Scientist: Which surface of the target, a DUF5615 domain-containing protein, does this nanobody cover? Both chains are numbered sequentially, with no antibody scheme.

Target: MTVRLYVDEDALDSDLVSALRARGVDVITAREASLIEQKDEVHLEYATRQGRALFSFNVGDFYRLHTGFLRGGKSHAGIILARQQRYSVGEQMRRLLKLVVTKSAEEMSNQVEYLSAWD

Starting binder: QLQLVESGGGLVQAGGSMRLSCAASRNVANMFLGWHRQAPGKQRELVAKILADVSLYADSVKGRFTISRDNTKNTVYLQMNSLKVEDTAVYYCAATEGGIQRDYWGQGTQVTVSS

Folding the sequences together gives this model.
Amino acid sequence: MTVRLYVDEDALDSDLVSALRARGVDVITAREASLIEQKDEVHLEYATRQGRALFSFNVGDFYRLHTGFLRGGKSHAGIILARQQRYSVGEQMRRLLKLVVTKSAEEMSNQVEYLSAWD
Amino acid sequence: QLQLVESGGGLVQAGGSMRLSCAASRNVANMFLGWHRQAPGKQRELVAKILADVSLYADSVKGRFTISRDNTKNTVYLQMNSLKVEDTAVYYCAATEGGIQRDYWGQGTQVTVSS
């Protein structure tokens, strides 16, 4: 199955979301899910329930949640991480598009991807 | 709802070139488009896929094959250069609507590479 995205509050940018959707990427945001100001675990649980890979700038917290989920016998639908201000909106879109073209939803299951690897 | 029709297949000598076309019955600009192939007795395998202007190739065809699209004609192409006997297969056009995870397949076109 193709990768679908959930963009958390920290990575939410209306230009990014619009650019991804215009190119055929299925995206839901934390704002659309009414999860603004919720804990990172809530965002990951929601994205997982929706079968969506989560995109976030909060590298440390989501990596910790990743390891905690797997150690606790829980799964997730994938996590994509980037450092804030590392990439322009256009570059974020390009790297996310390359990831979505390259990976299946099945391949993203329980994986952490760093946007830096998708040059 | 969506029909995909491949054309351009046939017989070609090793080292030759061939271009496959896939015409879609409606707009596919926002869909994943791709080519797969199936040799006799083998599983169908991905050859190339494209979303917007981003493409991906199987390692076995990288550098020799090029996927492209013309959205004004609702058509996706596979340019195959430096063809090898092992490229002999039925080639299928595919399209996927990512949001609903629906796949559409063409009927296939035979490509035969002779030595």

Colleague: It covers a patch where two helices, a loop and the target's N-terminus meet. Every structure and binding outcome here is computed, not measured.

Scientist: What happens to affinity when F32->I is introduced into the binder's CDR1?

Colleague: Predicted affinity falls. An aromatic ring gives way to a smaller, branched side chain, but neither design has a reliable placement on the target, so contacts cannot explain the drop. The start remains our template, the best design so far.

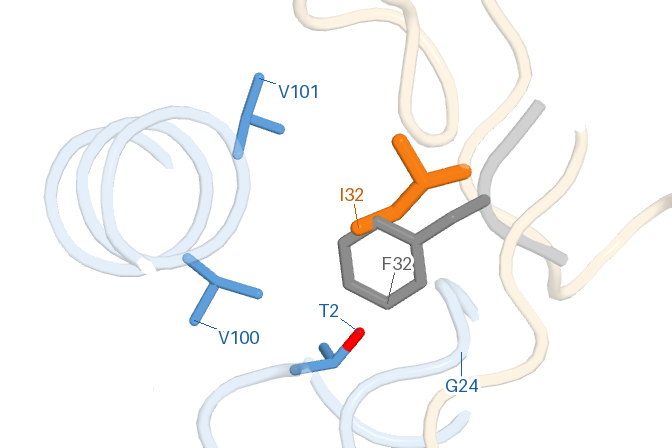
F32->I, with the old side chain gray, the new one orange, and target T2, G24, V100 and V101 blue. Each close-up shows one of several predicted models, with close polar atoms joined by dashes; the text counts only contacts that most of the models share.

Scientist: Should N30->T, also in CDR1, be avoided?

Colleague: No, it greatly boosts predicted binding. The binder now has a well-defined placement, with its T30 against target G24. Threonine's compact, methyl-bearing side chain may fit closely against a loop where glycine leaves room. This candidate becomes the template.

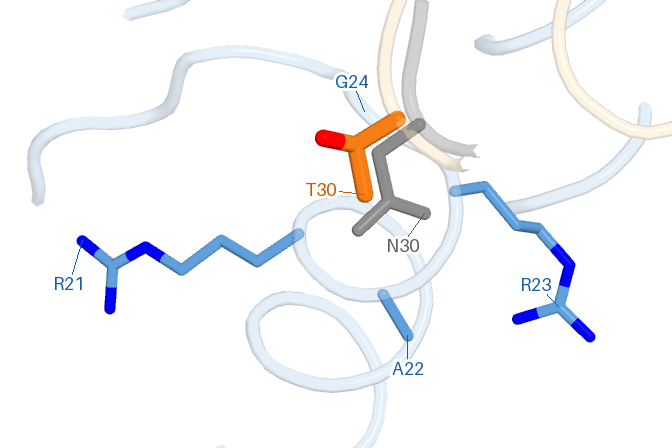
N30->T beside target R21, A22, R23 and G24.

Scientist: How does G98->M in CDR3 alter the interaction?

Colleague: The modelled interaction is diminished. Glycine only grazes target T2 and R4, while methionine rests against T2 and V25. The added packing does not explain the loss, and the template keeps glycine.

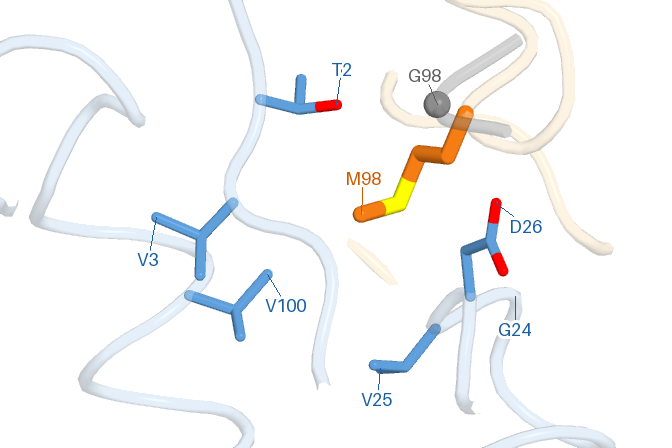
G98->M near target T2, G24, V25 and D26.

Scientist: Should F32->H be considered a gain-of-binding variant?

Colleague: No, it is predicted to lose binding. Phenylalanine lies against target T2, V100 and V101, whereas histidine keeps only T2. The smaller, more polar ring probably covers the valines poorly.

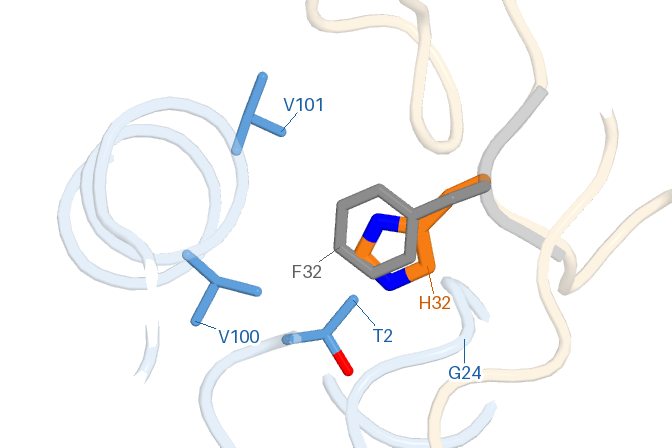
F32->H with target T2, G24, V100 and V101.

Scientist: What happens to affinity with G99->W in CDR3?

Colleague: Computed affinity falls sharply. Glycine skims target R4 and D26. Tryptophan leans on D26, and binder K49 gains contact with target V101. Covering a charged aspartate with a bulky ring, or losing glycine's flexibility, may outweigh those gains.

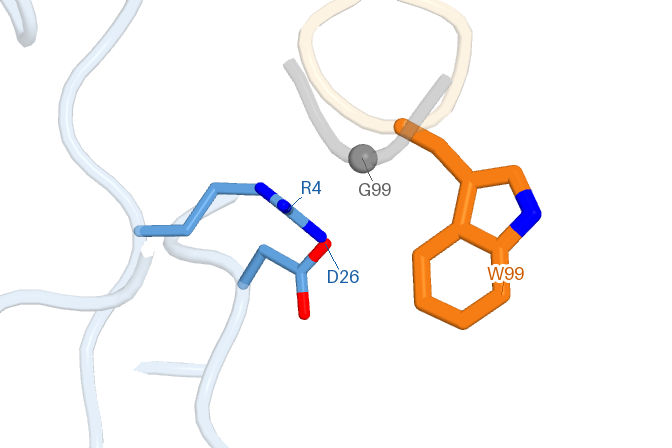
G99->W beside target R4 and D26.

Scientist: Should F32->Y be avoided?

Colleague: No, it improves predicted binding. The ring still meets target T2 and V101, and tyrosine hydrogen-bonds to the backbone of V100, plausibly helping to seat the binder. Binder K49 also gains packing against target V101, as does binder V54 against target K98. Y32 joins T30 in the template.

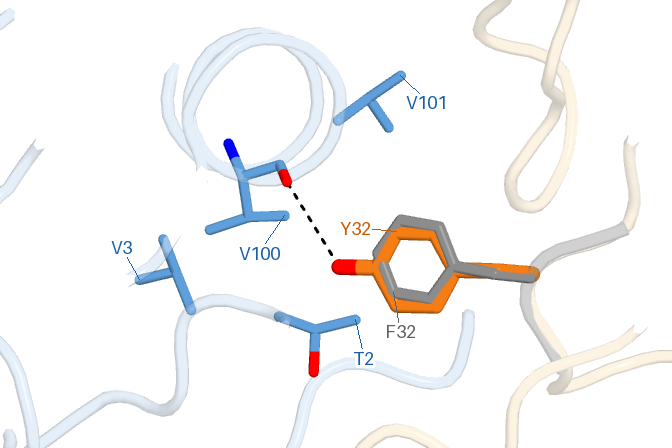
F32->Y with target T2, V3, V100 and V101.

Scientist: How does G98->M alter the interaction on this template?

Colleague: The predicted interaction is greatly diminished. Binder G98 makes a backbone hydrogen bond to target T2 here, and with methionine the binder cannot be placed reliably. Perhaps this loop arrangement leaves no room for the side chain.

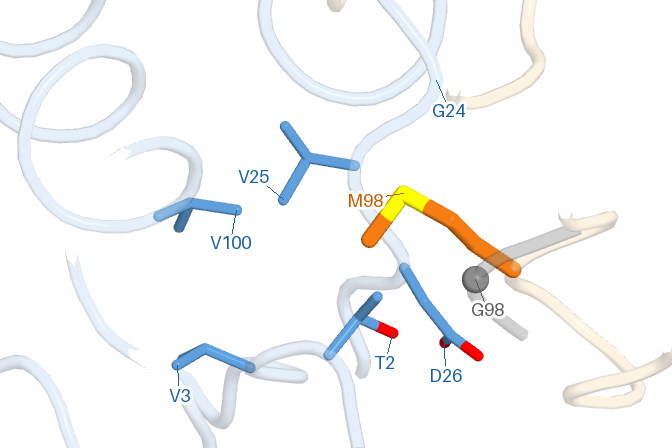
G98->M alongside target T2, V3, V25 and V100.

Scientist: Is D53->L in CDR2 a gain-of-binding variant?

Colleague: No, it loses binding in the model. Aspartate brushes target L97, but leucine finds no lasting contact, and binder L56 loses target T102. A nearby hydrophobic residue is no guarantee that a new one will reach it.

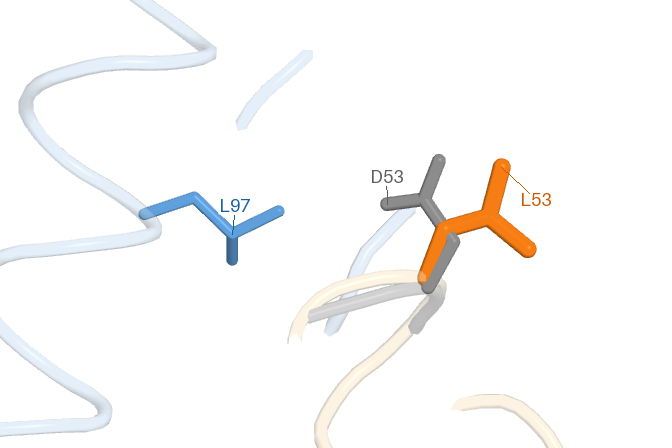
D53->L near target L97.

Scientist: What happens to affinity with L51->T/S55->A in CDR2?

Colleague: Expected affinity falls steeply. In the template, binder L51 sits against target L97 and V101, and binder S55 just reaches V101. The candidate has no dependable placement. Losing leucine's hydrophobic surface is a plausible cause, but the two edits cannot be separated.

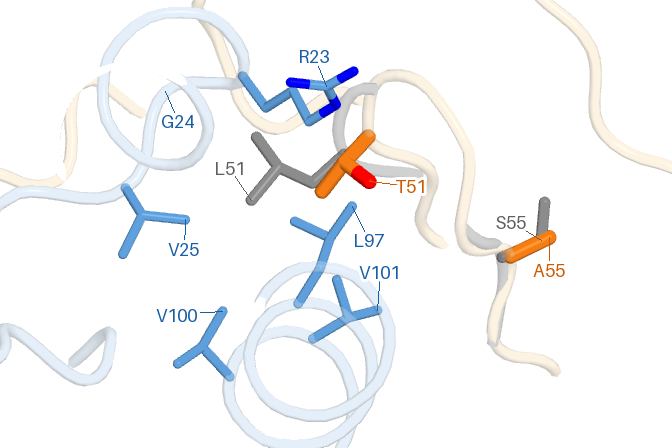
L51->T/S55->A laid onto the template's pose, with target R23, L97, V100 and V101.

Scientist: Should L51->W be avoided?

Colleague: Yes, predicted binding drops heavily. Leucine's fit against target L97 and V101 gives way to an uncertain binding arrangement. Tryptophan is also hydrophobic, so size and shape probably matter here.

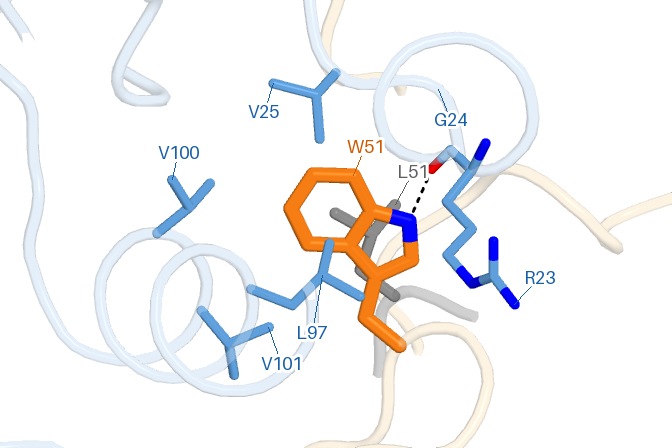
L51->W with target R23, V25, L97 and V101.

Scientist: How does S55->I alter the interaction?

Colleague: The computed interaction is diminished. Serine's faint contact with target V101 disappears, and isoleucine finds no stable partner. Binder T96 gains target T2, but binder Y32 loses its hydrogen bond to target V100, suggesting an unfavorable shift across the interface.

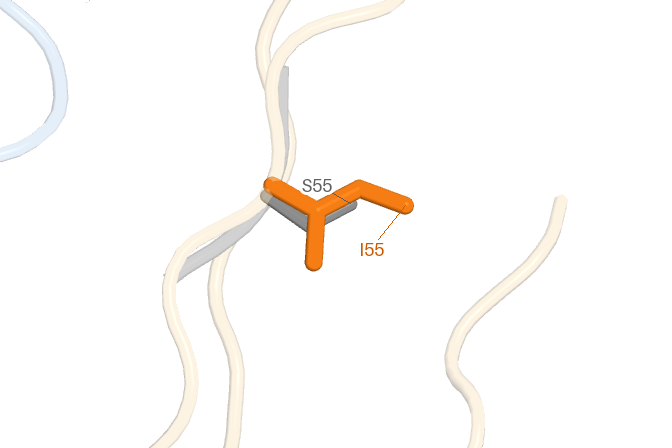
S55->I, with no target residue close enough to be drawn.

Scientist: Should the reversal T30->N count as a gain of binding?

Colleague: No, the predicted loss is large. Threonine's packing against target G24 becomes glancing contact with A22, R23 and G24. Binder Y32 also loses its bond to target V100 and its packing against V101, so threonine seems to help position the rest of CDR1.

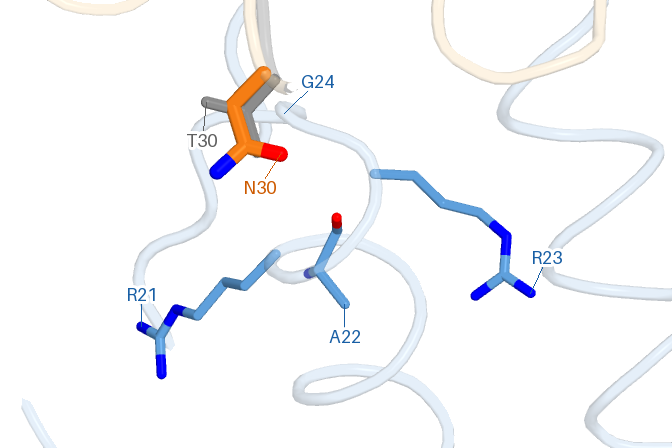
T30->N beside target R21, A22, R23 and G24.

Scientist: What happens to affinity with L51->Y?

Colleague: Predicted affinity falls sharply. Where leucine nestles against target L97 and V101, tyrosine leaves the binder without a trustworthy placement. Together with the tryptophan and threonine candidates, this suggests a preference for a medium-sized aliphatic side chain.

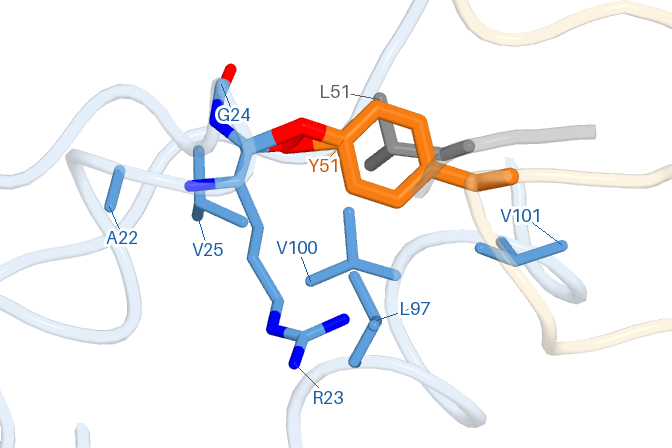
L51->Y with target R23, G24, L97, V100 and V101.

Scientist: Should Y32->I/G98->M be avoided?

Colleague: No, the pair boosts predicted binding, and both enter the template. Binder I32 gives up tyrosine's hydrogen bond and only grazes target T2 and V101. Binder M98 trades glycine's backbone bond for packing against target T2, G24 and V25. Elsewhere, binder T30 gains target R23, binder L51 gains target V100, and binder S55 makes a backbone hydrogen bond to target K98, though binder V54 loses target V101.

Methionine alone fares far worse on this same template, and isoleucine alone hurts the starting design. The edits appear to cooperate, perhaps because a smaller residue at 32 lets methionine settle against the target.

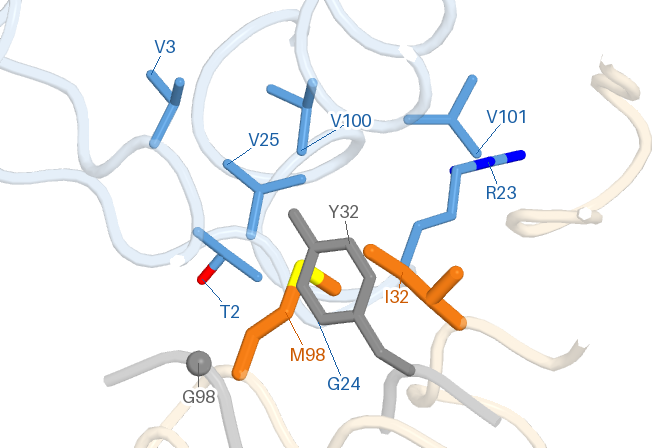
Y32->I/G98->M with target T2, G24, V25, V100 and V101.

Scientist: How does K49->R in CDR2 alter the interaction?

Colleague: It leaves the predicted interaction about the same. Arginine keeps lysine's packing against target V101 and adds a hydrogen bond to its backbone, which may merely replace one made with water. The template keeps lysine.

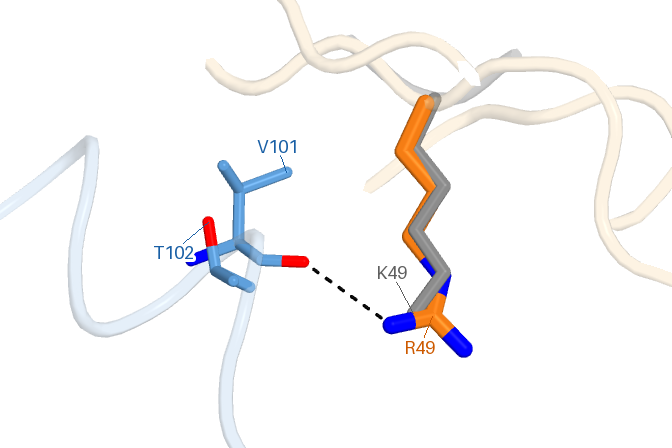
K49->R beside target V101 and T102.

Scientist: Is A52->E in CDR2 a gain-of-binding variant?

Colleague: No, modelled binding is much weaker. Alanine rests against target R23. Glutamate keeps that contact, adds a salt bridge to R23 and reaches target L97, but binder L51 loses target V100. The disturbed packing and the cost of partly burying a charge may exceed the salt bridge's benefit.

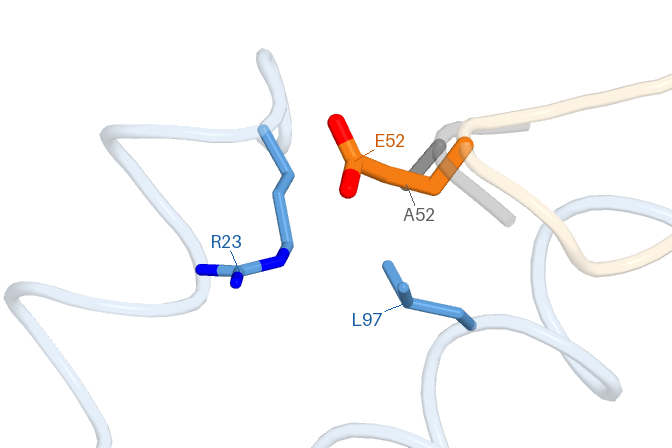
A52->E with target R23 and L97.

Scientist: Which design is best overall?

Colleague: The one carrying N30->T/F32->I/G98->M. It has a confidently modelled interface and is predicted to bind far better than the start.

Its sequence: QLQLVESGGGLVQAGGSMRLSCAASRNVATMILGWHRQAPGKQRELVAKILADVSLYADSVKGRFTISRDNTKNTVYLQMNSLKVEDTAVYYCAATEMGIQRDYWGQGTQVTVSS

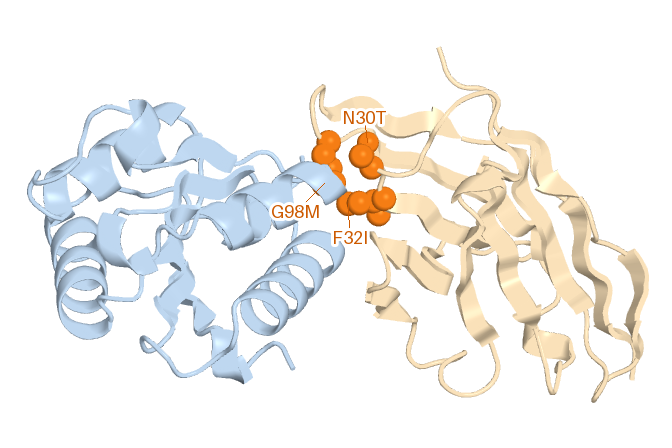
The whole final complex, with the target pale blue, the binder pale orange and the side chains that differ from the start as orange spheres.

Scientist: What does this target want from a binder?

Colleague: The predictions favor aliphatic packing along the target helix from L97 to T102, supplied by binder L51, V54 and L56. Binder S55 adds a backbone hydrogen bond, and lysine or arginine serves at 49. Against target R23 and G24, they favor compact binder residues, threonine at 30 and alanine at 52. Near the target's N-terminus, binder Q101 contacts M1 and hydrogen-bonds to T2, while binder M98 spans target T2, G24 and V25. Among these candidates, that methionine helps only alongside isoleucine at 32; with glycine at 98, tyrosine is preferred at 32.

They disfavor aromatic rings at binder positions 51 and 99, larger hydrophobic residues at 53 and 55, glutamate at 52, histidine at 32 and asparagine at 30. An added contact is worth judging by what it does to the rest of the interface.